The target is a cystatin-B-like protein, possibly a single domain, from Pygocentrus nattereri: MTTMCSRPNTANQNIQTYCDEVKPRVDSRTGKTHDVFIAKTYITKPGDQTVYLVKVHVGGDTYYHVKLMKNPAALWNKAVLQSTQIGMKLNDPLQF

The starting design is a 93-residue helical minibinder: MTVFEIIERELRKAEKYFGSDKEIRLLFYSAVEDMLIKARGKSREELVEELKKALKEIREKKKELEKSEDYEKYINMYNSTEKVVEEALRVAQ

A model of the two together, with the target as the first chain:
Amino acid sequence: MTTMCSRPNTANQNIQTYCDEVKPRVDSRTGKTHDVFIAKTYITKPGDQTVYLVKVHVGGDTYYHVKLMKNPAALWNKAVLQSTQIGMKLNDPLQF
Amino acid sequence: MTVFEIIERELRKAEKYFGSDKEIRLLFYSAVEDMLIKARGKSREELVEELKKALKEIREKKKELEKSEDYEKYINMYNSTEKVVEEALRVAQ
Repeated sequence: MTTMCSRPNTANQNIQTYCDEVKPRVDSRTGKTHDVFIAKTYITKPGDQTVYLVKVHVGGDTYYHVKLMKNPAALWNKAVLQSTQIGMKLNDPLQF
Repeated sequence: MTVFEIIERELRKAEKYFGSDKEIRLLFYSAVEDMLIKARGKSREELVEELKKALKEIREKKKELEKSEDYEKYINMYNSTEKVVEEALRVAQ
């Protein structure tokens, strides 16, 4: 075992789409409408490729770590929000 | 009972309704919470249209699920969500 922290992947359009699908819940749970909501990097959960942890830029120097599950059985949207960790910085590591 | 009260009631029942199956509870919570978010700030006419659209989408998903190995895993959650939407639509109309 060579790495003590996961090497994050650069977000792509699919990851941004998942984030956009869960954004209304992030807005609702935080009580804030986010005009900036840009996925930057992500990792997948070891042993469970359906679970993503995404570093999302929300403006200024503030980031969220958004945990979501991609599940084709989900109604309306395929991405389901699990949790939001607020108040993160760019260099805070993504960790499950 | 109002549409909002129906939706909020079903959110509160979700953990009890599906026992210890965390995935199914999460899917049900998510579906019902999404309807609550969409319902806020809507006129009655707008809400009726959103509920009709949601009902159509659930029914299409149920048809797809009928062809899936996962039918028995998810069908009760789909049926429960469909019933929430049907009851909300009945009240809103």

The site on the target comprises a loop from Asn71 to Ala79, the strand residues Met69, Val80, Leu81 and Gln82, and a helix carrying Pro24, Arg25, Ser28 and Arg29. The binder faces it with helices 2, 3 and 4. Every structure and change in binding here comes from computation, not measurement. Each design makes substitutions in the incumbent, the best binder so far, and is compared with it.

## Design 1: Glu23→Phe, Leu26→Ala, Ile58→Leu

Q: On helix 2, Glu23 hydrogen-bonds to target Asn71, and Leu26 rests on target Met69, Val80 and Gln82. On helix 3, Ile58 meets target Leu75 and Trp76. Do Glu23→Phe, Leu26→Ala and Ile58→Leu together damage binding?

A: They do; predicted binding suffers greatly. No reliable complex emerges, and the blame cannot be assigned to any one substitution.

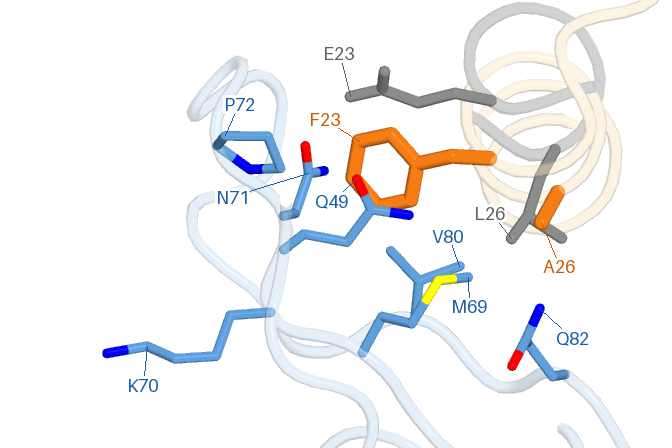
Glu23→Phe and Leu26→Ala near target Met69, Asn71, Val80 and Gln82, with old side chains gray, new ones orange and target residues blue. Dashes in these pictures mark polar contacts in a single prediction; the discussion ignores those that don't recur across predictions.

## Design 2: Ala31→Asp

Q: Ala31, on helix 2, nestles against target Leu75 and Trp76, with a backbone hydrogen bond to the latter. After Ala31→Asp, how well does the binder bind?

A: Far less well, the prediction says. Asp31 hydrogen-bonds to the Leu75 backbone, but binder Ile58 loses Leu75 and binder Asp34 loses Trp76. Burying a carboxylate among hydrophobic groups probably costs more than the new bond repays.

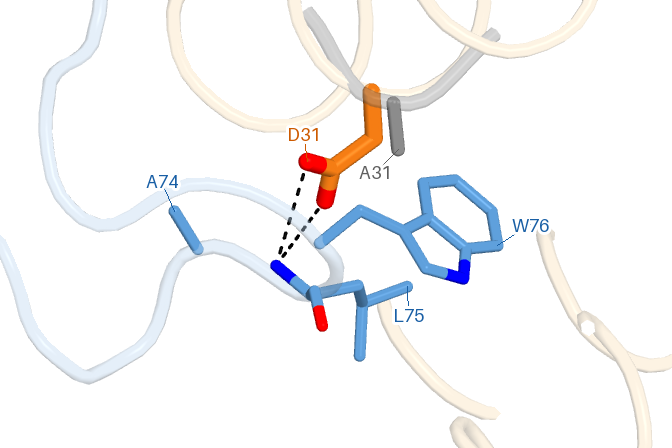
Ala31→Asp with target Ala74, Leu75 and Trp76.

## Design 3: Thr81→Tyr

Q: Thr81, on helix 4, also touches target Leu75 and Trp76. Is Thr81→Tyr something I'd regret ordering?

A: Probably; predicted binding gets much worse, and the binder has no dependable placement. The large ring may take up room that those target side chains need.

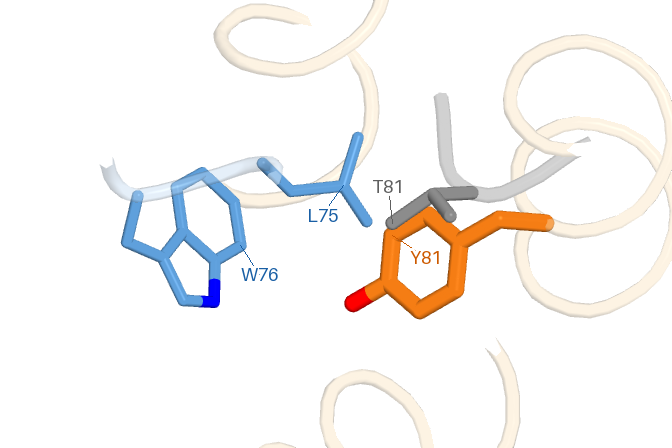
Thr81→Tyr with target Leu75 and Trp76.

## Design 4: Leu27→Arg

Q: Leu27, on helix 2, lies against target Asn71 and Ala74. Is the Leu27→Arg variant better, worse or the same as the incumbent?

A: Much worse, as computed, with no trustworthy bound arrangement. A long, charged side chain likely fits poorly against this uncharged part of the loop.

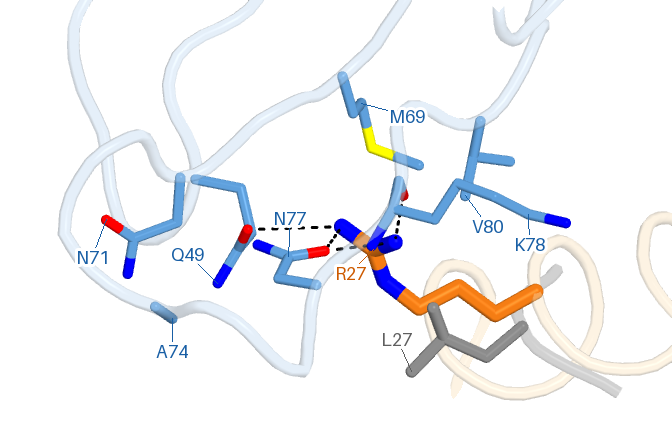
Leu27→Arg amid target Met69, Asn71, Ala74 and Val80.

## Design 5: Leu26→Tyr

Q: Leu26 spans the target's strand residues Met69, Val80 and Gln82. Does Leu26→Tyr hurt binding?

A: Yes, it is predicted to hurt. Tyr26 keeps only Gln82, which suggests that a rigid ring cannot settle onto Met69 and Val80 as leucine does.

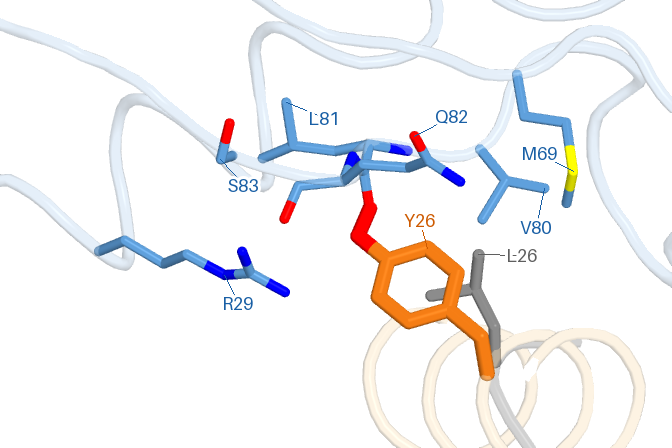
Leu26→Tyr with target Met69, Val80 and Gln82.

## Design 6: Ala31→Ser, Glu33→Thr, Ile58→Leu

Q: Ala31 and Ile58 flank target Leu75 and Trp76, while Glu33, on helix 2, forms salt bridges with target Arg25 and Arg29. Would you assess whether Ala31→Ser, Glu33→Thr and Ile58→Leu together damage binding?

A: They do; modelled binding suffers. Leu58 keeps both partners, but Ser31 retains only the backbone bond to Trp76, and Thr33 offers just a hydrogen bond to Arg25. Lost packing and lost charge pairing could each contribute.

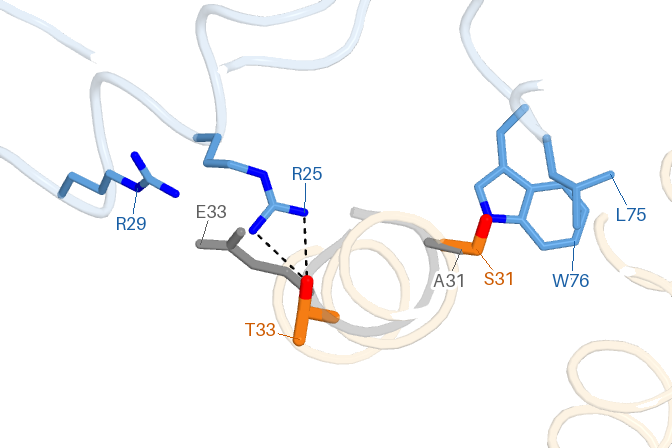
Ala31→Ser and Glu33→Thr with target Arg25, Arg29, Leu75 and Trp76.

## Design 7: Ile58→Tyr

Q: Ile58 presses on target Leu75 and Trp76 from helix 3. After Ile58→Tyr, how well does the binder bind?

A: Probably far less well than before, and no convincing complex is predicted. As at binder position 81, tyrosine may crowd the space that receives these target residues.

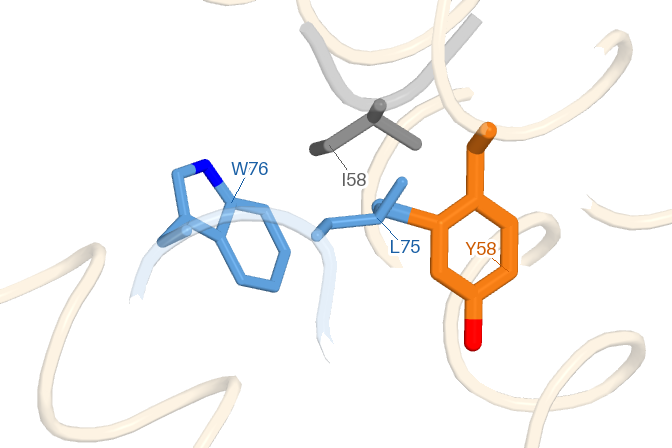
Ile58→Tyr with target Leu75 and Trp76.

## Design 8: Glu33→Arg

Q: Glu33 pairs with Arg25 and Arg29 on the target's helix. Would I regret ordering Glu33→Arg?

A: Probably; computed binding gets far worse, and the binder's position becomes uncertain. Reversing the charge presumably turns attraction to the arginines into repulsion.

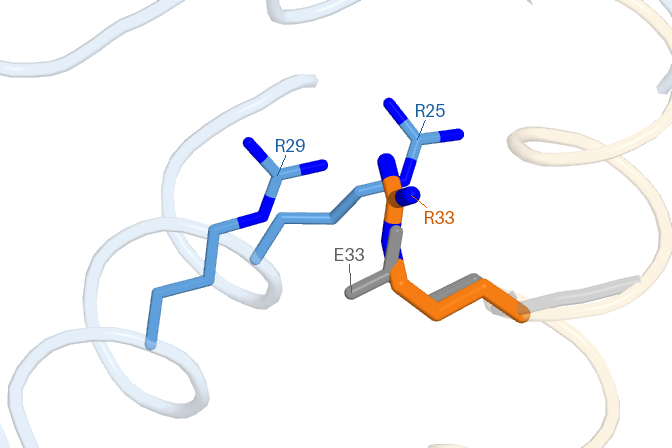
Glu33→Arg, laid onto the earlier design's pose, with target Arg25 and Arg29.

## Design 9: Tyr78→His

Q: Tyr78, on helix 4, touches target Ala73 and Leu75 and hydrogen-bonds to the Ala73 backbone. Can you tell me whether Tyr78→His is better, worse or the same as the incumbent?

A: About the same in the prediction, so the incumbent stays. His78 reproduces those contacts, and a smaller ring able to donate a hydrogen bond seems to suffice.

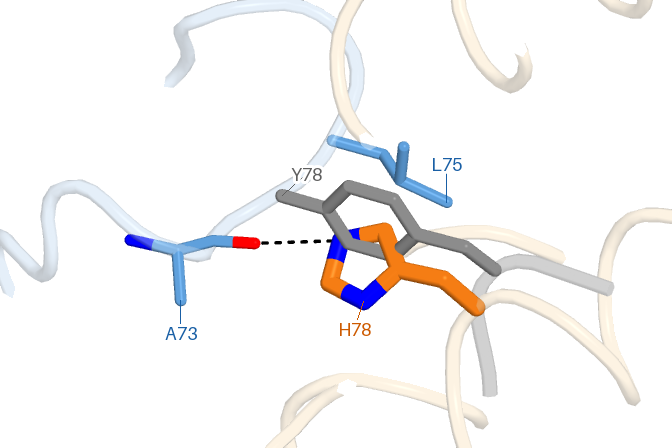
Tyr78→His with target Ala73 and Leu75.

## Design 10: Met77→Tyr

Q: Met77, on helix 4, only grazes target Ala73 and Leu75. Does Met77→Tyr hurt binding?

A: No, it is predicted to help, and this design becomes the incumbent. Tyr77 lies against Leu75 and hydrogen-bonds to its backbone. That grip on the loop apparently outweighs the loss of binder Glu33's salt bridge to target Arg25 and binder Lys61's bond to target Ala74.

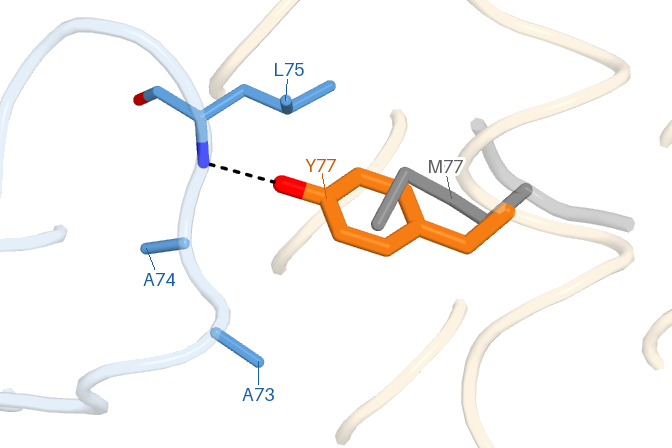
Met77→Tyr with target Ala73, Ala74 and Leu75.

## Design 11: Ser30→Asn

Q: In the incumbent, Ser30 on helix 2 scarcely reaches target Arg25 and Val80. Would you assess whether Ser30→Asn damages binding?

A: It doesn't; predicted binding improves greatly, and the substitution is kept. Asn30 fits against target Arg25, Val80 and Leu81, hydrogen-bonding to Arg25 and the Leu81 backbone. Its longer reach and its amide, both donor and acceptor, likely let it bridge the target's helix and strand. Binder Asp34 also gains a salt bridge to target Lys78.

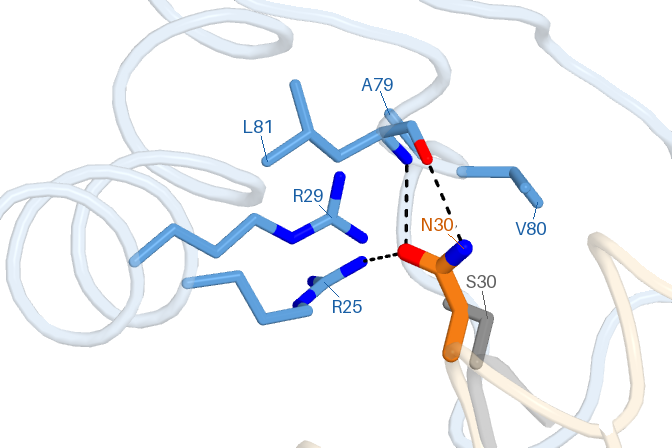
Ser30→Asn with target Arg25, Val80 and Leu81.

## Design 12: Leu27→Ile

Q: Leu27 still contacts target Asn71 and Ala74. After Leu27→Ile, how well does the binder bind?

A: Less well than the incumbent, by prediction. Ile27 adds target Val80, but binder Ala31 and Glu57 lose interactions with target Trp76, and Lys61 loses its bond to target Pro72. Branching nearer the backbone may nudge the loop in this setting.

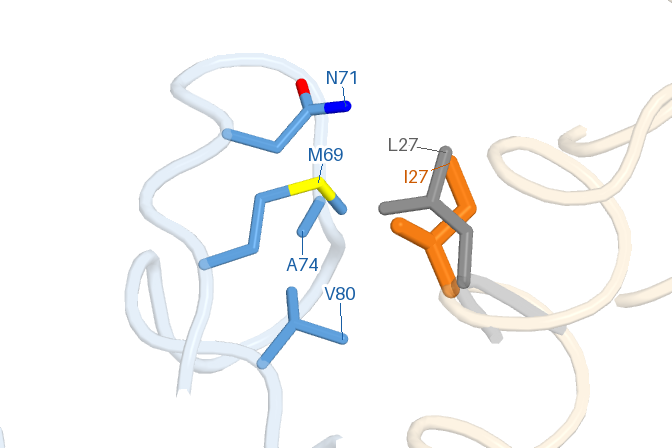
Leu27→Ile with target Asn71, Ala74 and Val80.

## Design 13: Glu57→Ser

Q: Glu57, on helix 3, runs alongside target Trp76 and hydrogen-bonds to its backbone. Is Glu57→Ser an order I'd regret?

A: Probably; modelled binding gets worse. Ser57 hardly reaches Trp76, and binder Ala31 loses its bond to that residue too. Serine seems too short to hold the tryptophan in place.

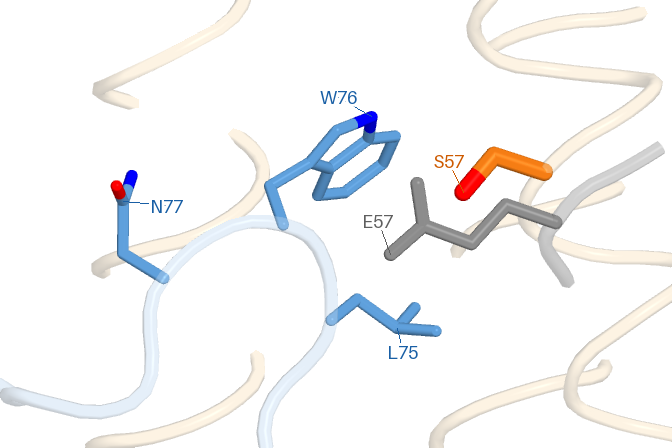
Glu57→Ser with target Leu75, Trp76 and Asn77.

## Design 14: Arg25→Tyr, Leu27→Ile, Met35→Leu

Q: On helix 2, the binder's own Arg25 has no lasting target contact, Leu27 meets target Asn71 and Ala74, and Met35 touches target Trp76. With Arg25→Tyr, Leu27→Ile and Met35→Leu, is binding better, worse or the same?

A: Better, as computed, and all three pass into the new incumbent. Tyr25 makes no steady contact either, Ile27 trades Ala74 for target Val80, and Leu35 stays on Trp76. Binder Tyr77 gains a bond to the target's Ala73 backbone. These contacts don't reveal which substitution helps.

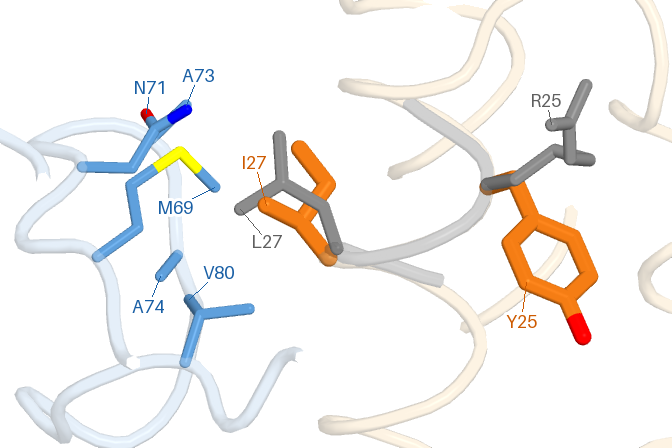
Leu27→Ile and binder Arg25→Tyr, with target Asn71, Ala73, Ala74 and Val80.

## Design 15: Ile27→Leu

Q: Ile27 now sits on target Asn71 and Val80. Does going back with Ile27→Leu hurt binding?

A: No, predicted binding is essentially unchanged, and the incumbent keeps Ile27. Leu27 regains target Ala74 in place of Val80. Since either residue serves here, the previous gain probably comes from Tyr25, Leu35 or both.

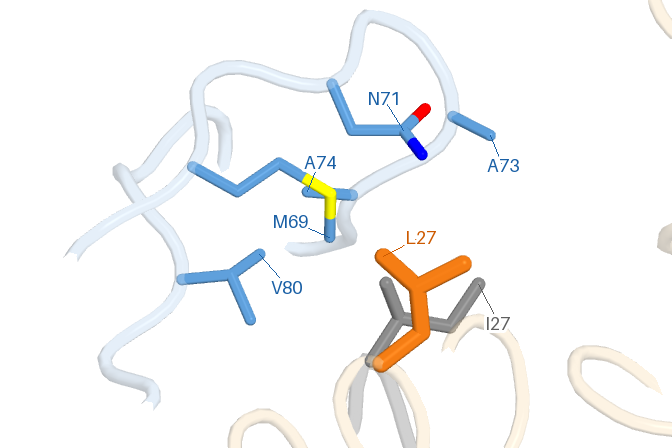
Ile27→Leu with target Asn71, Ala74 and Val80.

## Design 16: Tyr77→Phe

Q: Tyr77 leans on target Leu75 and hydrogen-bonds to the backbone at Ala73 and Leu75. Would you assess whether Tyr77→Phe damages binding?

A: It does; computed binding suffers. Phe77 touches both residues but bonds to neither, and binder Glu23 loses its bond to target Asn71. Since only the hydroxyl is removed, that group likely supplies much of tyrosine's advantage.

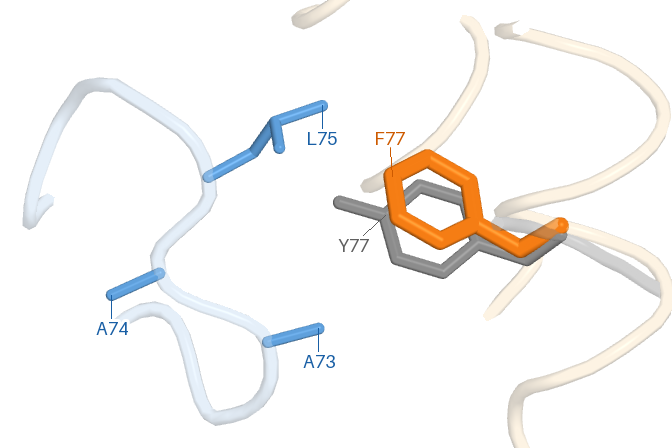
Tyr77→Phe with target Ala73, Ala74 and Leu75.

## Design 17: Glu23→Pro

Q: Glu23, near the start of helix 2, hydrogen-bonds to target Asn71. After Glu23→Pro, how well does the binder bind?

A: It is expected to bind far less well. Pro23 merely brushes target Gln49 and Met69. Binder Tyr74 picks up a bond to Asn71, but this apparently cannot replace the glutamate's, and proline may also disturb the helix.

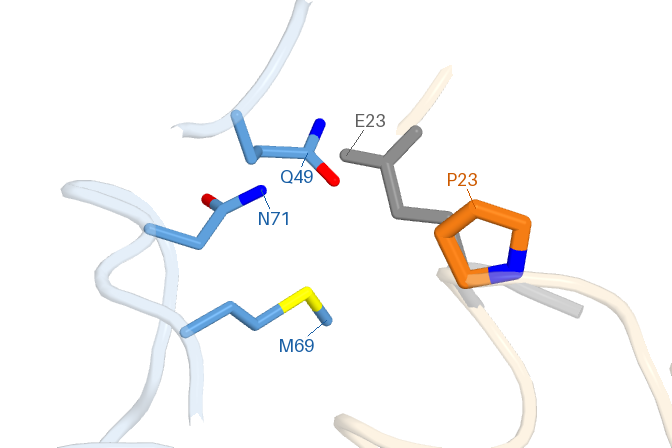
Glu23→Pro with target Gln49, Met69 and Asn71.

## Design 18: Ala31→Gly

Q: Ala31 remains tucked against target Leu75 and Trp76, with its backbone bond to Trp76. Would I regret ordering Ala31→Gly?

A: Probably; predicted binding gets worse. Gly31 makes only faint contact with Trp76, and binder Asp34, Glu57 and Tyr77 lose interactions with the loop. Removing the methyl likely leaves a gap, and glycine also tends to loosen helices.

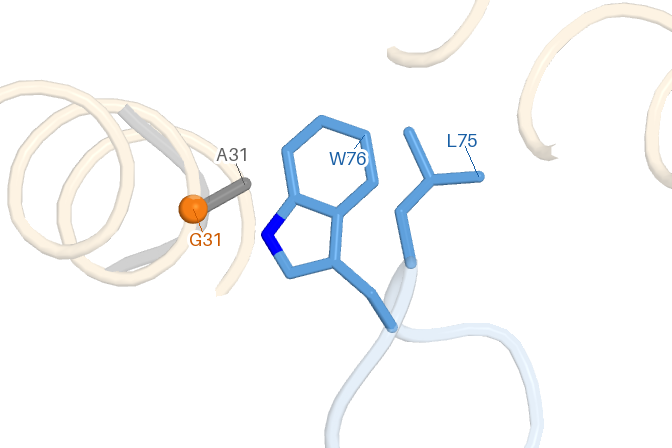
Ala31→Gly with target Leu75 and Trp76.

## What this target asks of a binder

Design 14 is the overall best, carrying Arg25→Tyr, Leu27→Ile, Ser30→Asn, Met35→Leu and Met77→Tyr. It is predicted to bind far better than the start, with a confidently modelled interface.

Its sequence is: MTVFEIIERELRKAEKYFGSDKEIYLIFYNAVEDLLIKARGKSREELVEELKKALKEIREKKKELEKSEDYEKYINYYNSTEKVVEEALRVAQ

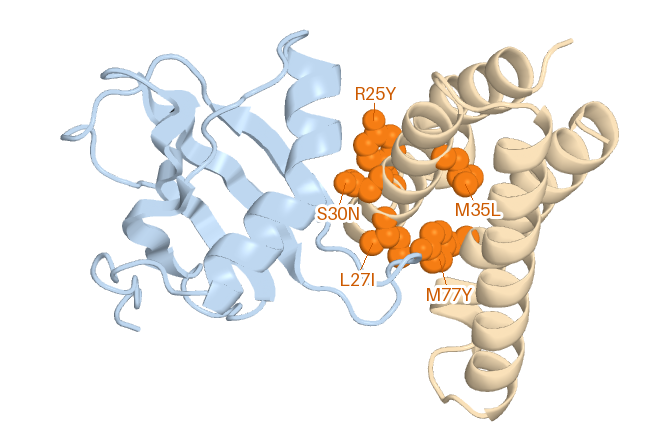
The whole final complex, with the target pale blue, the binder pale orange and the side chains that differ from the start as orange spheres.

The predictions favor a snug, largely nonpolar cradle for target Leu75 and Trp76, built from binder Ala31, Leu35, Ala54, Ile58 and Thr81. Alanine suits position 31 better than glycine or aspartate, and the long Glu57 serves Trp76 better than serine. Along the loop's backbone, they favor rings that donate hydrogen bonds: tyrosine at binder position 77, and tyrosine or histidine at 78.

Along helix 2, they favor Glu23 for target Asn71, leucine at 26, and leucine or, in the final setting, isoleucine at 27. Asn30, linking target Arg25 to the Leu81 backbone, brings the largest predicted gain from a single substitution. The acidic Glu33 and Asp34 complement the target's arginines, while Ile37 covers target Pro24, Arg25 and Ser28.

The predictions argue against tyrosine at binder positions 26, 58 and 81, arginine at 27 or 33, a buried charge at 31, proline at 23, and removing the Tyr77 hydroxyl.